The target is an NfeD-like C-terminal domain-containing protein.

Target sequence: MTPLIRYSLLQLPGLLLIASLGWWAWSSGWVSAGTAVALFLVWLLKDALLYPLYRPALERQVPCGGQALVGRHATVITALHPVGRVRVDGESWRARSAHGEPVPAGRGVRVIDAEGLTLTVEPID

Starting antibody Fv, numbered sequentially along each chain: VH: QVQLVQSGAEMKKPGASVKVSCKASGYTITDYDMHWVRQAPGQGLEWMGWIHRGDGNANYAQKFQDWVTMTRDTSINTAYMELRLRSDDTAVYYCARGVDKGSYQYFDDWGQGTLVTVSS VL: DIQMTQSPSFLSASVGDRVTITCRASQGIGSYLAWYQQKPGKAPKLLIYAASSLQRGVPSRFGGSGSGTEFTLTISSLQPEDFATYYCQQLYTLPWTFGPGTKVEIK

The predicted pose of the binder on its target:
């Protein structure tokens, strides 16, 4: 669902309220039809002008898997040959060596990539 | 020739701390991990943790997590293990050099051991 | 944690005998196993690494074999200097753990 569609759906309750108020004011004789339409267009313009400010929040992607850990240092818990486990920030993660090389437990590594919950690491010399 | 020389025997009471030193010669302690292993009298070997060669960060076995501190002083090529003692901590404490060969690690050189006796 | 066991706990053998010591891991550890010899009052000495590779300076009468969960240390012709306690150690996953030891005495 595009950010534009989500933004538009979030504006529907406000649009309905403003349209209802405009209809009531016109039918009660408080404003002309032209004035009611003008106010509705100003409200639509407000929504259009605010879209660029809200777009980054509506497009916000939640970090997934281990991508937030790229660049971090880790310690090999279970030997990588080529898949094993590492510890990053006190948590154990599944990991794979970057070039398929075996890496013994206890060795320091750096996270260079992640695919879901599996990290790709390389030894720190 | 690689050699690890440890500090002398200690006698302590429960609740006191002991700091065991391990001076390396024949290599630079930043080139290899340093491990600590203990052996209670008449018992087997128990791994306690290690100091990572690169950054000097210590990693402890869970059993010792809140009781032991491992440090090093690279200017005098010496590693240290400090332990807050309980009545069952009487043991010989060894430092050992961790060596990688290919994809395998092992402890190729050990200190002579330091007997720490805890008596009430 | 990976539990290591050894059998026998104690053995007596004569000089010249073939001696076999068994080490068992509670889960598969590949070939990430080392063997150490410890004489009374001394630090352990590395004999075998990577389950079967002989450490430099260790006599060729020592040999290691096995993978996965069962490993053996063999002394092909026992010598008087070989009576000691022998320990296996897994180095597959932290925390690294040792077997309880096998004491070898010469009759």

All structures and outcomes here are computed predictions about the interface, not measurements.

Is predicted binding better after heavy-chain Y104P, or not? Not better; it is about the same, so the starting design remains the running best. Tyr104, in CDR-H3, has no consistent partner on the target. Proline only grazes the target's Pro104, while neighbouring heavy-chain Ser103 loses its contact with the target's Pro102. The tyrosine ring seems to contribute little, and a stiffer backbone brings no evident benefit.

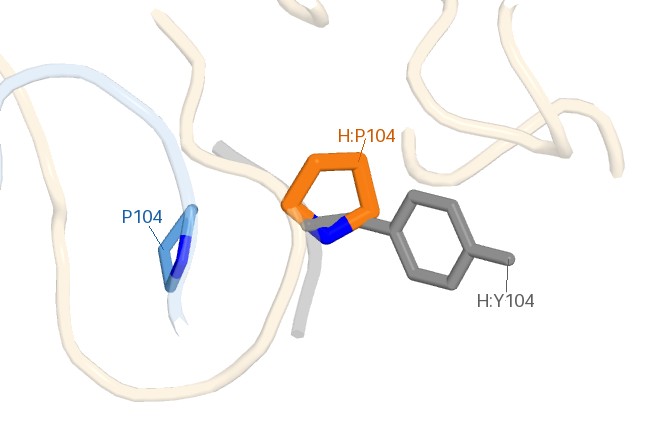
Heavy-chain Y104P beside the target's Pro104, with the old side chain in gray, the new one in orange and the target in blue. Here and below, any dashes link polar atoms that lie close in one sampled model; the discussion ignores those that don't recur across predictions.

Which way does predicted binding move with heavy-chain R53F? Downward: the candidate is worse, and arginine stays. Arg53, in CDR-H2, sits near the target's Arg107, so removing its positive charge might relieve a repulsion. But the phenylalanine variant cannot be placed reliably on the target, leaving no trustworthy contacts to explain the decline.

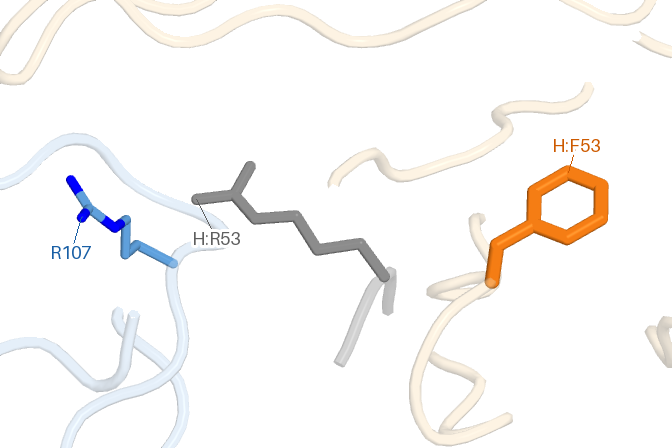
Heavy-chain R53F, overlaid on the earlier design's pose, near the target's Arg107.

Is light-chain Y92D expected to strengthen, weaken or preserve binding? Preserve it, by this estimate, and the running best is unchanged. In CDR-L3, Tyr92 rests against the target's Thr78, Ala79 and His81. Aspartate gives up that packing but keeps the backbone-to-backbone hydrogen bond with Ala79, which needs no side-chain atoms. Elsewhere, light-chain Thr93 loses its hydrogen bond to the target's Ile77 backbone, while heavy-chain Gln105 gains one to the target's Ala105 backbone, perhaps offsetting the losses.

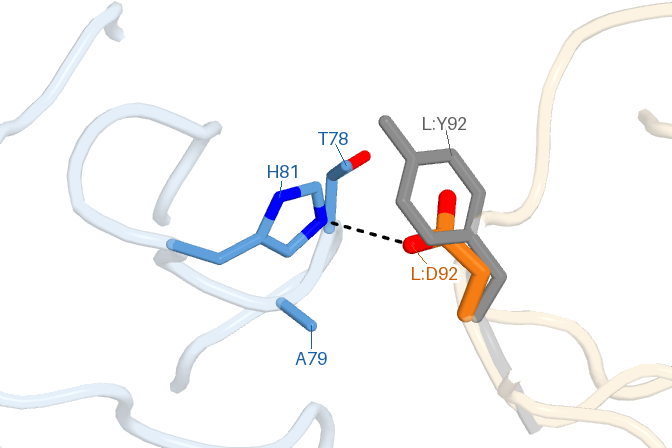
Light-chain Y92D with the target's Thr78, Ala79 and His81.

Going by the predictions, is heavy-chain H52R an edit you would regret ordering? No, it improves modelled binding, and this candidate becomes the running best. His52, in CDR-H2, only brushes the target's Gly106 and Gly108. Arginine hydrogen-bonds to the target's Thr75 and lies against Gly108, and the bond from heavy-chain Gln105 to the target's Ala105 backbone appears here too. A longer side chain tipped with hydrogen-bond donors plausibly reaches partners that histidine cannot.

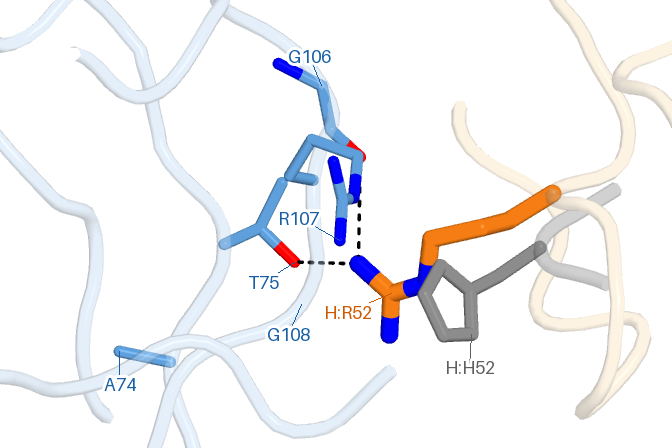
Heavy-chain H52R with the target's Thr75, Gly106, Arg107 and Gly108.

Does heavy-chain N59H make predicted binding better, or not? It makes no real difference, so asparagine stays. Asn59, in CDR-H2, has only a glancing contact with the target's Thr75, and histidine finds no lasting partner at all. The position appears too peripheral for this swap to matter.

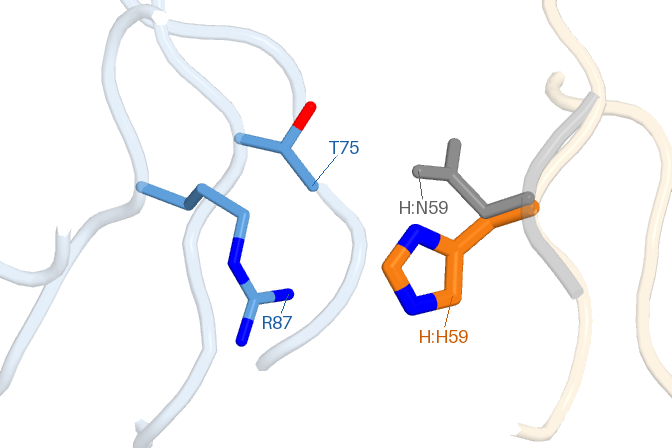
Heavy-chain N59H with the target's Thr75 and Arg87.

In which direction, if any, does light-chain Y32H shift modelled binding? Downward, and the edit is dropped. In the running best, Tyr32 of CDR-L1 lies against the target's Ala79 and His81. The smaller, more polar histidine keeps only Ala79. Losing His81 is a likely cause, and a new contact between heavy-chain Asp100 and the target's Pro104 does not make up the difference.

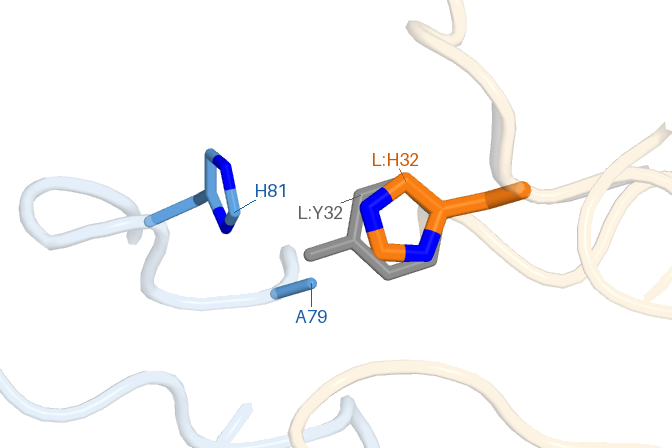
Light-chain Y32H with the target's Ala79 and His81.

What is the best estimate for light-chain W96F: stronger, weaker or similar binding? Stronger, by this prediction, so the edit joins heavy-chain H52R in the running best. Trp96, in CDR-L3, covers the target's Ala105 and Gly106, whereas phenylalanine meets only Ala105. The contacts alone do not explain the gain. One possibility is that a single ring fits this spot more comfortably than tryptophan's bulky fused pair.

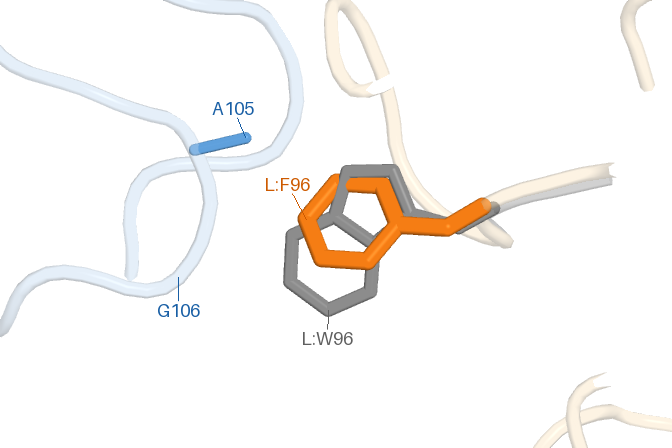
Light-chain W96F with the target's Ala105 and Gly106.

Would you regret ordering heavy-chain S103P? Not really; predicted binding is essentially unchanged, though the edit is not carried forward. Serine and proline both sit against the target's Pro102 from this CDR-H3 position, suggesting that the contact does not need a hydroxyl group. Heavy-chain Arg52 loses its packing against the target's Gly108, with no clear net cost.

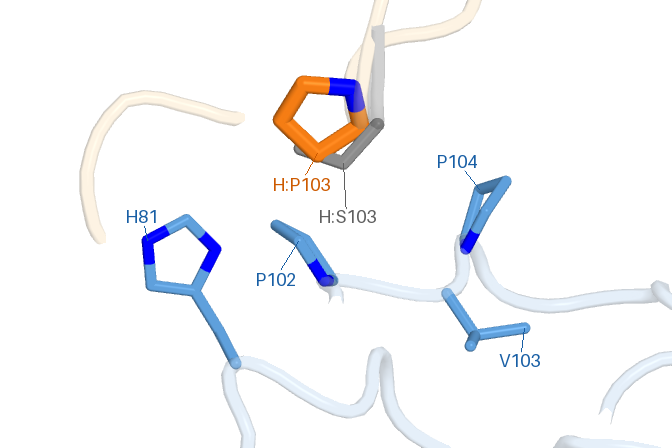
Heavy-chain S103P with the target's His81, Pro102, Val103 and Pro104.

Is computed binding better after light-chain L91Y, or not? It is far worse, and leucine stays. Both residues merely skim the target's Ala105 from CDR-L3, so the larger ring adds no useful contact. Meanwhile, heavy-chain Arg52 loses a hydrogen bond that it makes to the target's Gly106 backbone in the running best. Tyrosine's bulk may disturb how the antibody's loops fit together, letting an edit in one chain harm a contact made by the other.

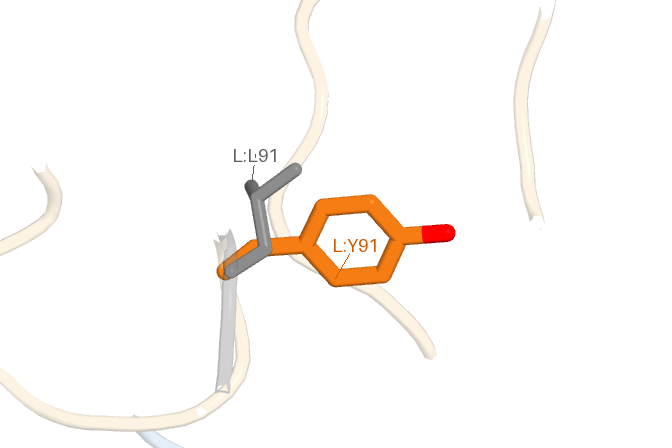
Light-chain L91Y, with no target residue near enough to be drawn.

Where does heavy-chain Q105F take predicted binding? Neither up nor down, so the running best stands. Gln105, in CDR-H3, hydrogen-bonds to the target's Ala105 backbone. Phenylalanine's side chain cannot do that and only grazes the target's Pro104. The bond from heavy-chain Arg52 to the target's Gly106 also disappears. The contacts do not explain why these losses are tolerated, but the result suggests that the Gly106 bond alone does not account for the drop with light-chain L91Y.

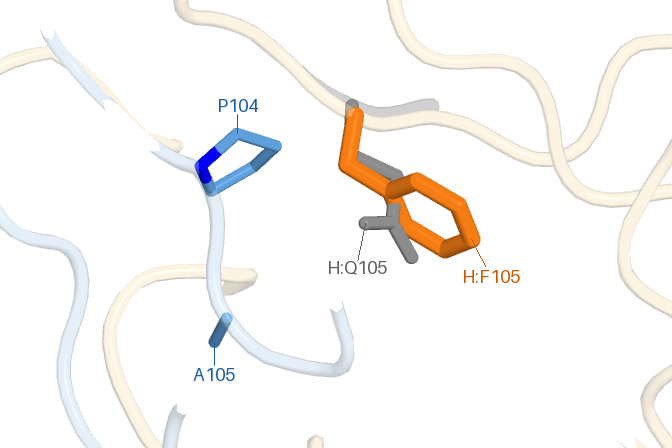
Heavy-chain Q105F with the target's Pro104 and Ala105.

Should we expect heavy-chain S103L to strengthen, weaken or preserve binding? The prediction is that it preserves it, and serine is retained. Leucine meets the target's Pro102 just as serine does, and its extra hydrophobic surface finds no new partner. With serine, proline and leucine faring alike, this CDR-H3 position looks permissive.

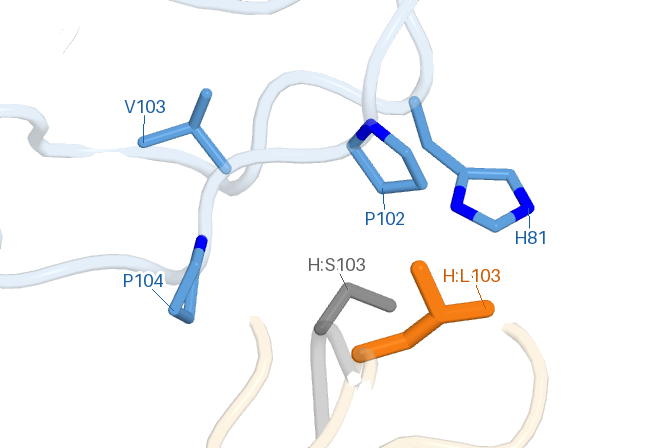
Heavy-chain S103L with the target's His81, Pro102, Val103 and Pro104.

Is light-chain Y32L an order you would come to regret? Not really; modelled binding holds about level, and the running best keeps tyrosine. Of tyrosine's partners on the target, leucine retains His81 and lets go of Ala79, which also loses its packing with light-chain Tyr92. Histidine at position 32 keeps the opposite partner and fares worse. Although those candidates come from slightly different backgrounds, together they suggest that reaching His81 matters more here than having a ring.

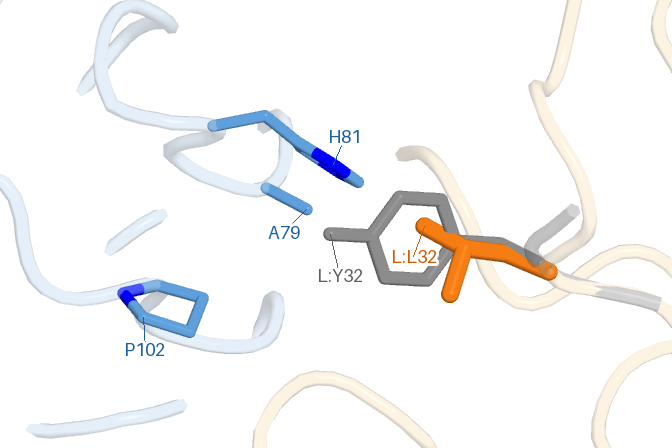
Light-chain Y32L with the target's Ala79, His81 and Pro102.

Does predicted binding improve with heavy-chain R52F, or not? It does not; it is far worse, so arginine stays. In the running best, this CDR-H2 arginine hydrogen-bonds to the target's Thr75 and Gly106 backbone while lying along Arg107 and Gly108. Phenylalanine preserves the packing but makes neither bond. That points to arginine's polar tip as the valuable part, since covering the same target residues is not enough.

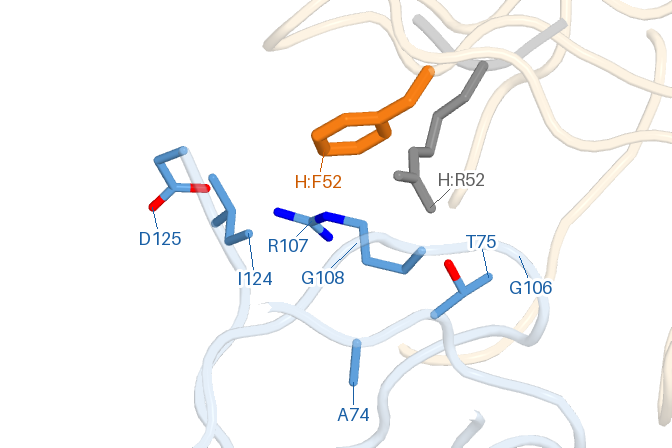
Heavy-chain R52F with the target's Thr75, Gly106, Arg107, Gly108 and Asp125.

For light-chain G30V, what is the direction of any predicted change? Upward: modelled binding improves, and the edit enters the running best. Gly30, in CDR-L1, has no side chain to offer and makes no persistent contact. Valine's compact, branched side chain settles against the target's His81. The added packing probably explains the gain, in keeping with the results at light-chain position 32.

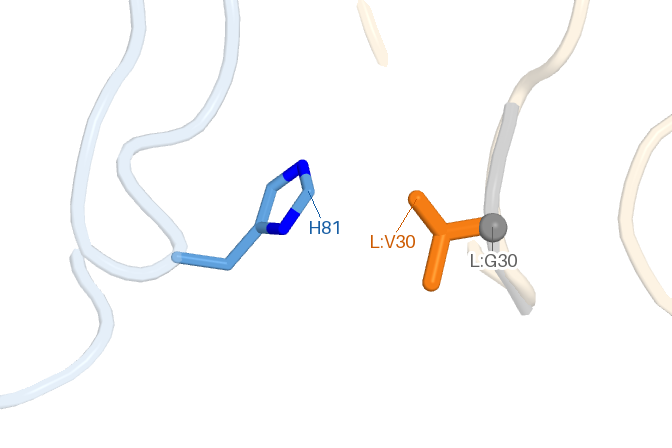
Light-chain G30V with the target's His81.

By the best estimate, does heavy-chain W50F strengthen, weaken or preserve binding? It is predicted to strengthen it, and the edit is carried forward. Trp50, in CDR-H2, touches the target's Thr75 and Gly106. Phenylalanine keeps only Gly106, while heavy-chain Gln105 gains packing against the target's Pro104. As at light-chain position 96, a smaller ring may let the surrounding loops settle more favorably, though the contacts do not establish this.

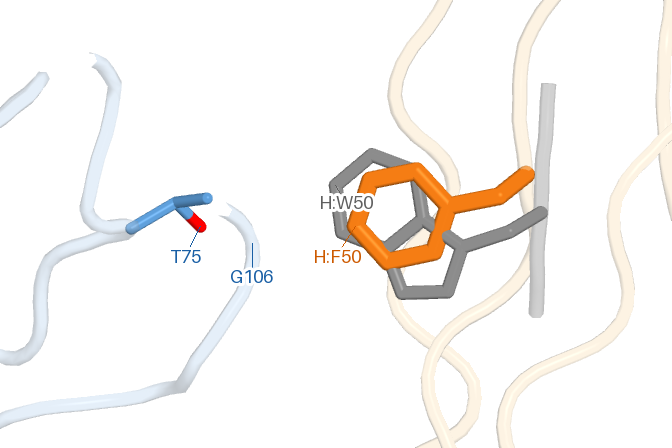
Heavy-chain W50F with the target's Thr75 and Gly106.

Would ordering light-chain F96Y be cause for regret? Not really; predicted binding is about the same, so phenylalanine stays in CDR-L3. Tyrosine keeps the packing against the target's Ala105 and adds a hydrogen bond to its backbone. Light-chain Leu94 also reaches that alanine, and heavy-chain Asp33 forms a salt bridge with the target's Arg107. These additions bring no clear advantage, perhaps because polar groups must shed water to make their new bonds.

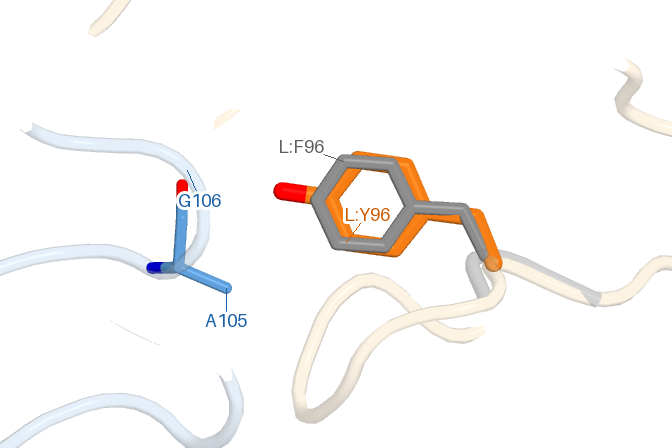
Light-chain F96Y with the target's Ala105 and Gly106.

The best design overall combines heavy-chain W50F+H52R with light-chain G30V+W96F. It is predicted to bind far better than the starting antibody, and its interface is modelled with confidence.

Final sequence: VH: QVQLVQSGAEMKKPGASVKVSCKASGYTITDYDMHWVRQAPGQGLEWMGFIRRGDGNANYAQKFQDWVTMTRDTSINTAYMELRLRSDDTAVYYCARGVDKGSYQYFDDWGQGTLVTVSS VL: DIQMTQSPSFLSASVGDRVTITCRASQGIVSYLAWYQQKPGKAPKLLIYAASSLQRGVPSRFGGSGSGTEFTLTISSLQPEDFATYYCQQLYTLPFTFGPGTKVEIK

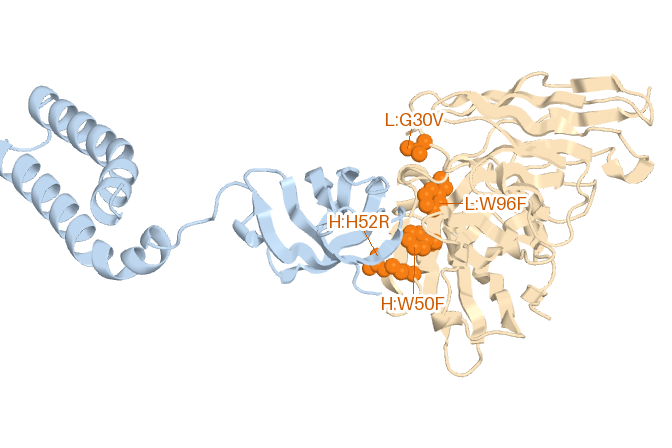
The whole final complex, with the target in pale blue, the antibody in pale orange and the side chains that differ from the start as orange spheres.

The predictions favor a binder that engages two stretches of this target, Thr75 to His81 and Pro102 to Gly108. Heavy-chain position 52 bridges them and does best with arginine, a long hydrogen-bond donor that reaches the target's Thr75 and Gly106. In the final model, heavy-chain Asp100 and Arg53 add salt bridges to the target's Arg107 and Asp125, respectively. Light-chain Tyr92, Thr93 and Leu94 run along the target's Ile77 to Ala79, held in part by backbone hydrogen bonds, which may be why position 92 tolerates aspartate.

Around those polar contacts, the predictions favor modest hydrophobic side chains. Near the target's Ala105 and Gly106, single rings do better than tryptophan: phenylalanine at heavy-chain position 50, and phenylalanine or tyrosine at light-chain position 96. The target's His81 is best served by valine at light-chain position 30 and tyrosine or leucine at position 32. The swaps tried at heavy-chain positions 59, 103, 104 and 105 make little difference.

The predictions argue most strongly against phenylalanine at heavy-chain position 52 and tyrosine in place of light-chain Leu91. They also disfavor histidine at light-chain position 32 and phenylalanine in place of heavy-chain Arg53, even though that arginine sits beside a like charge on the target.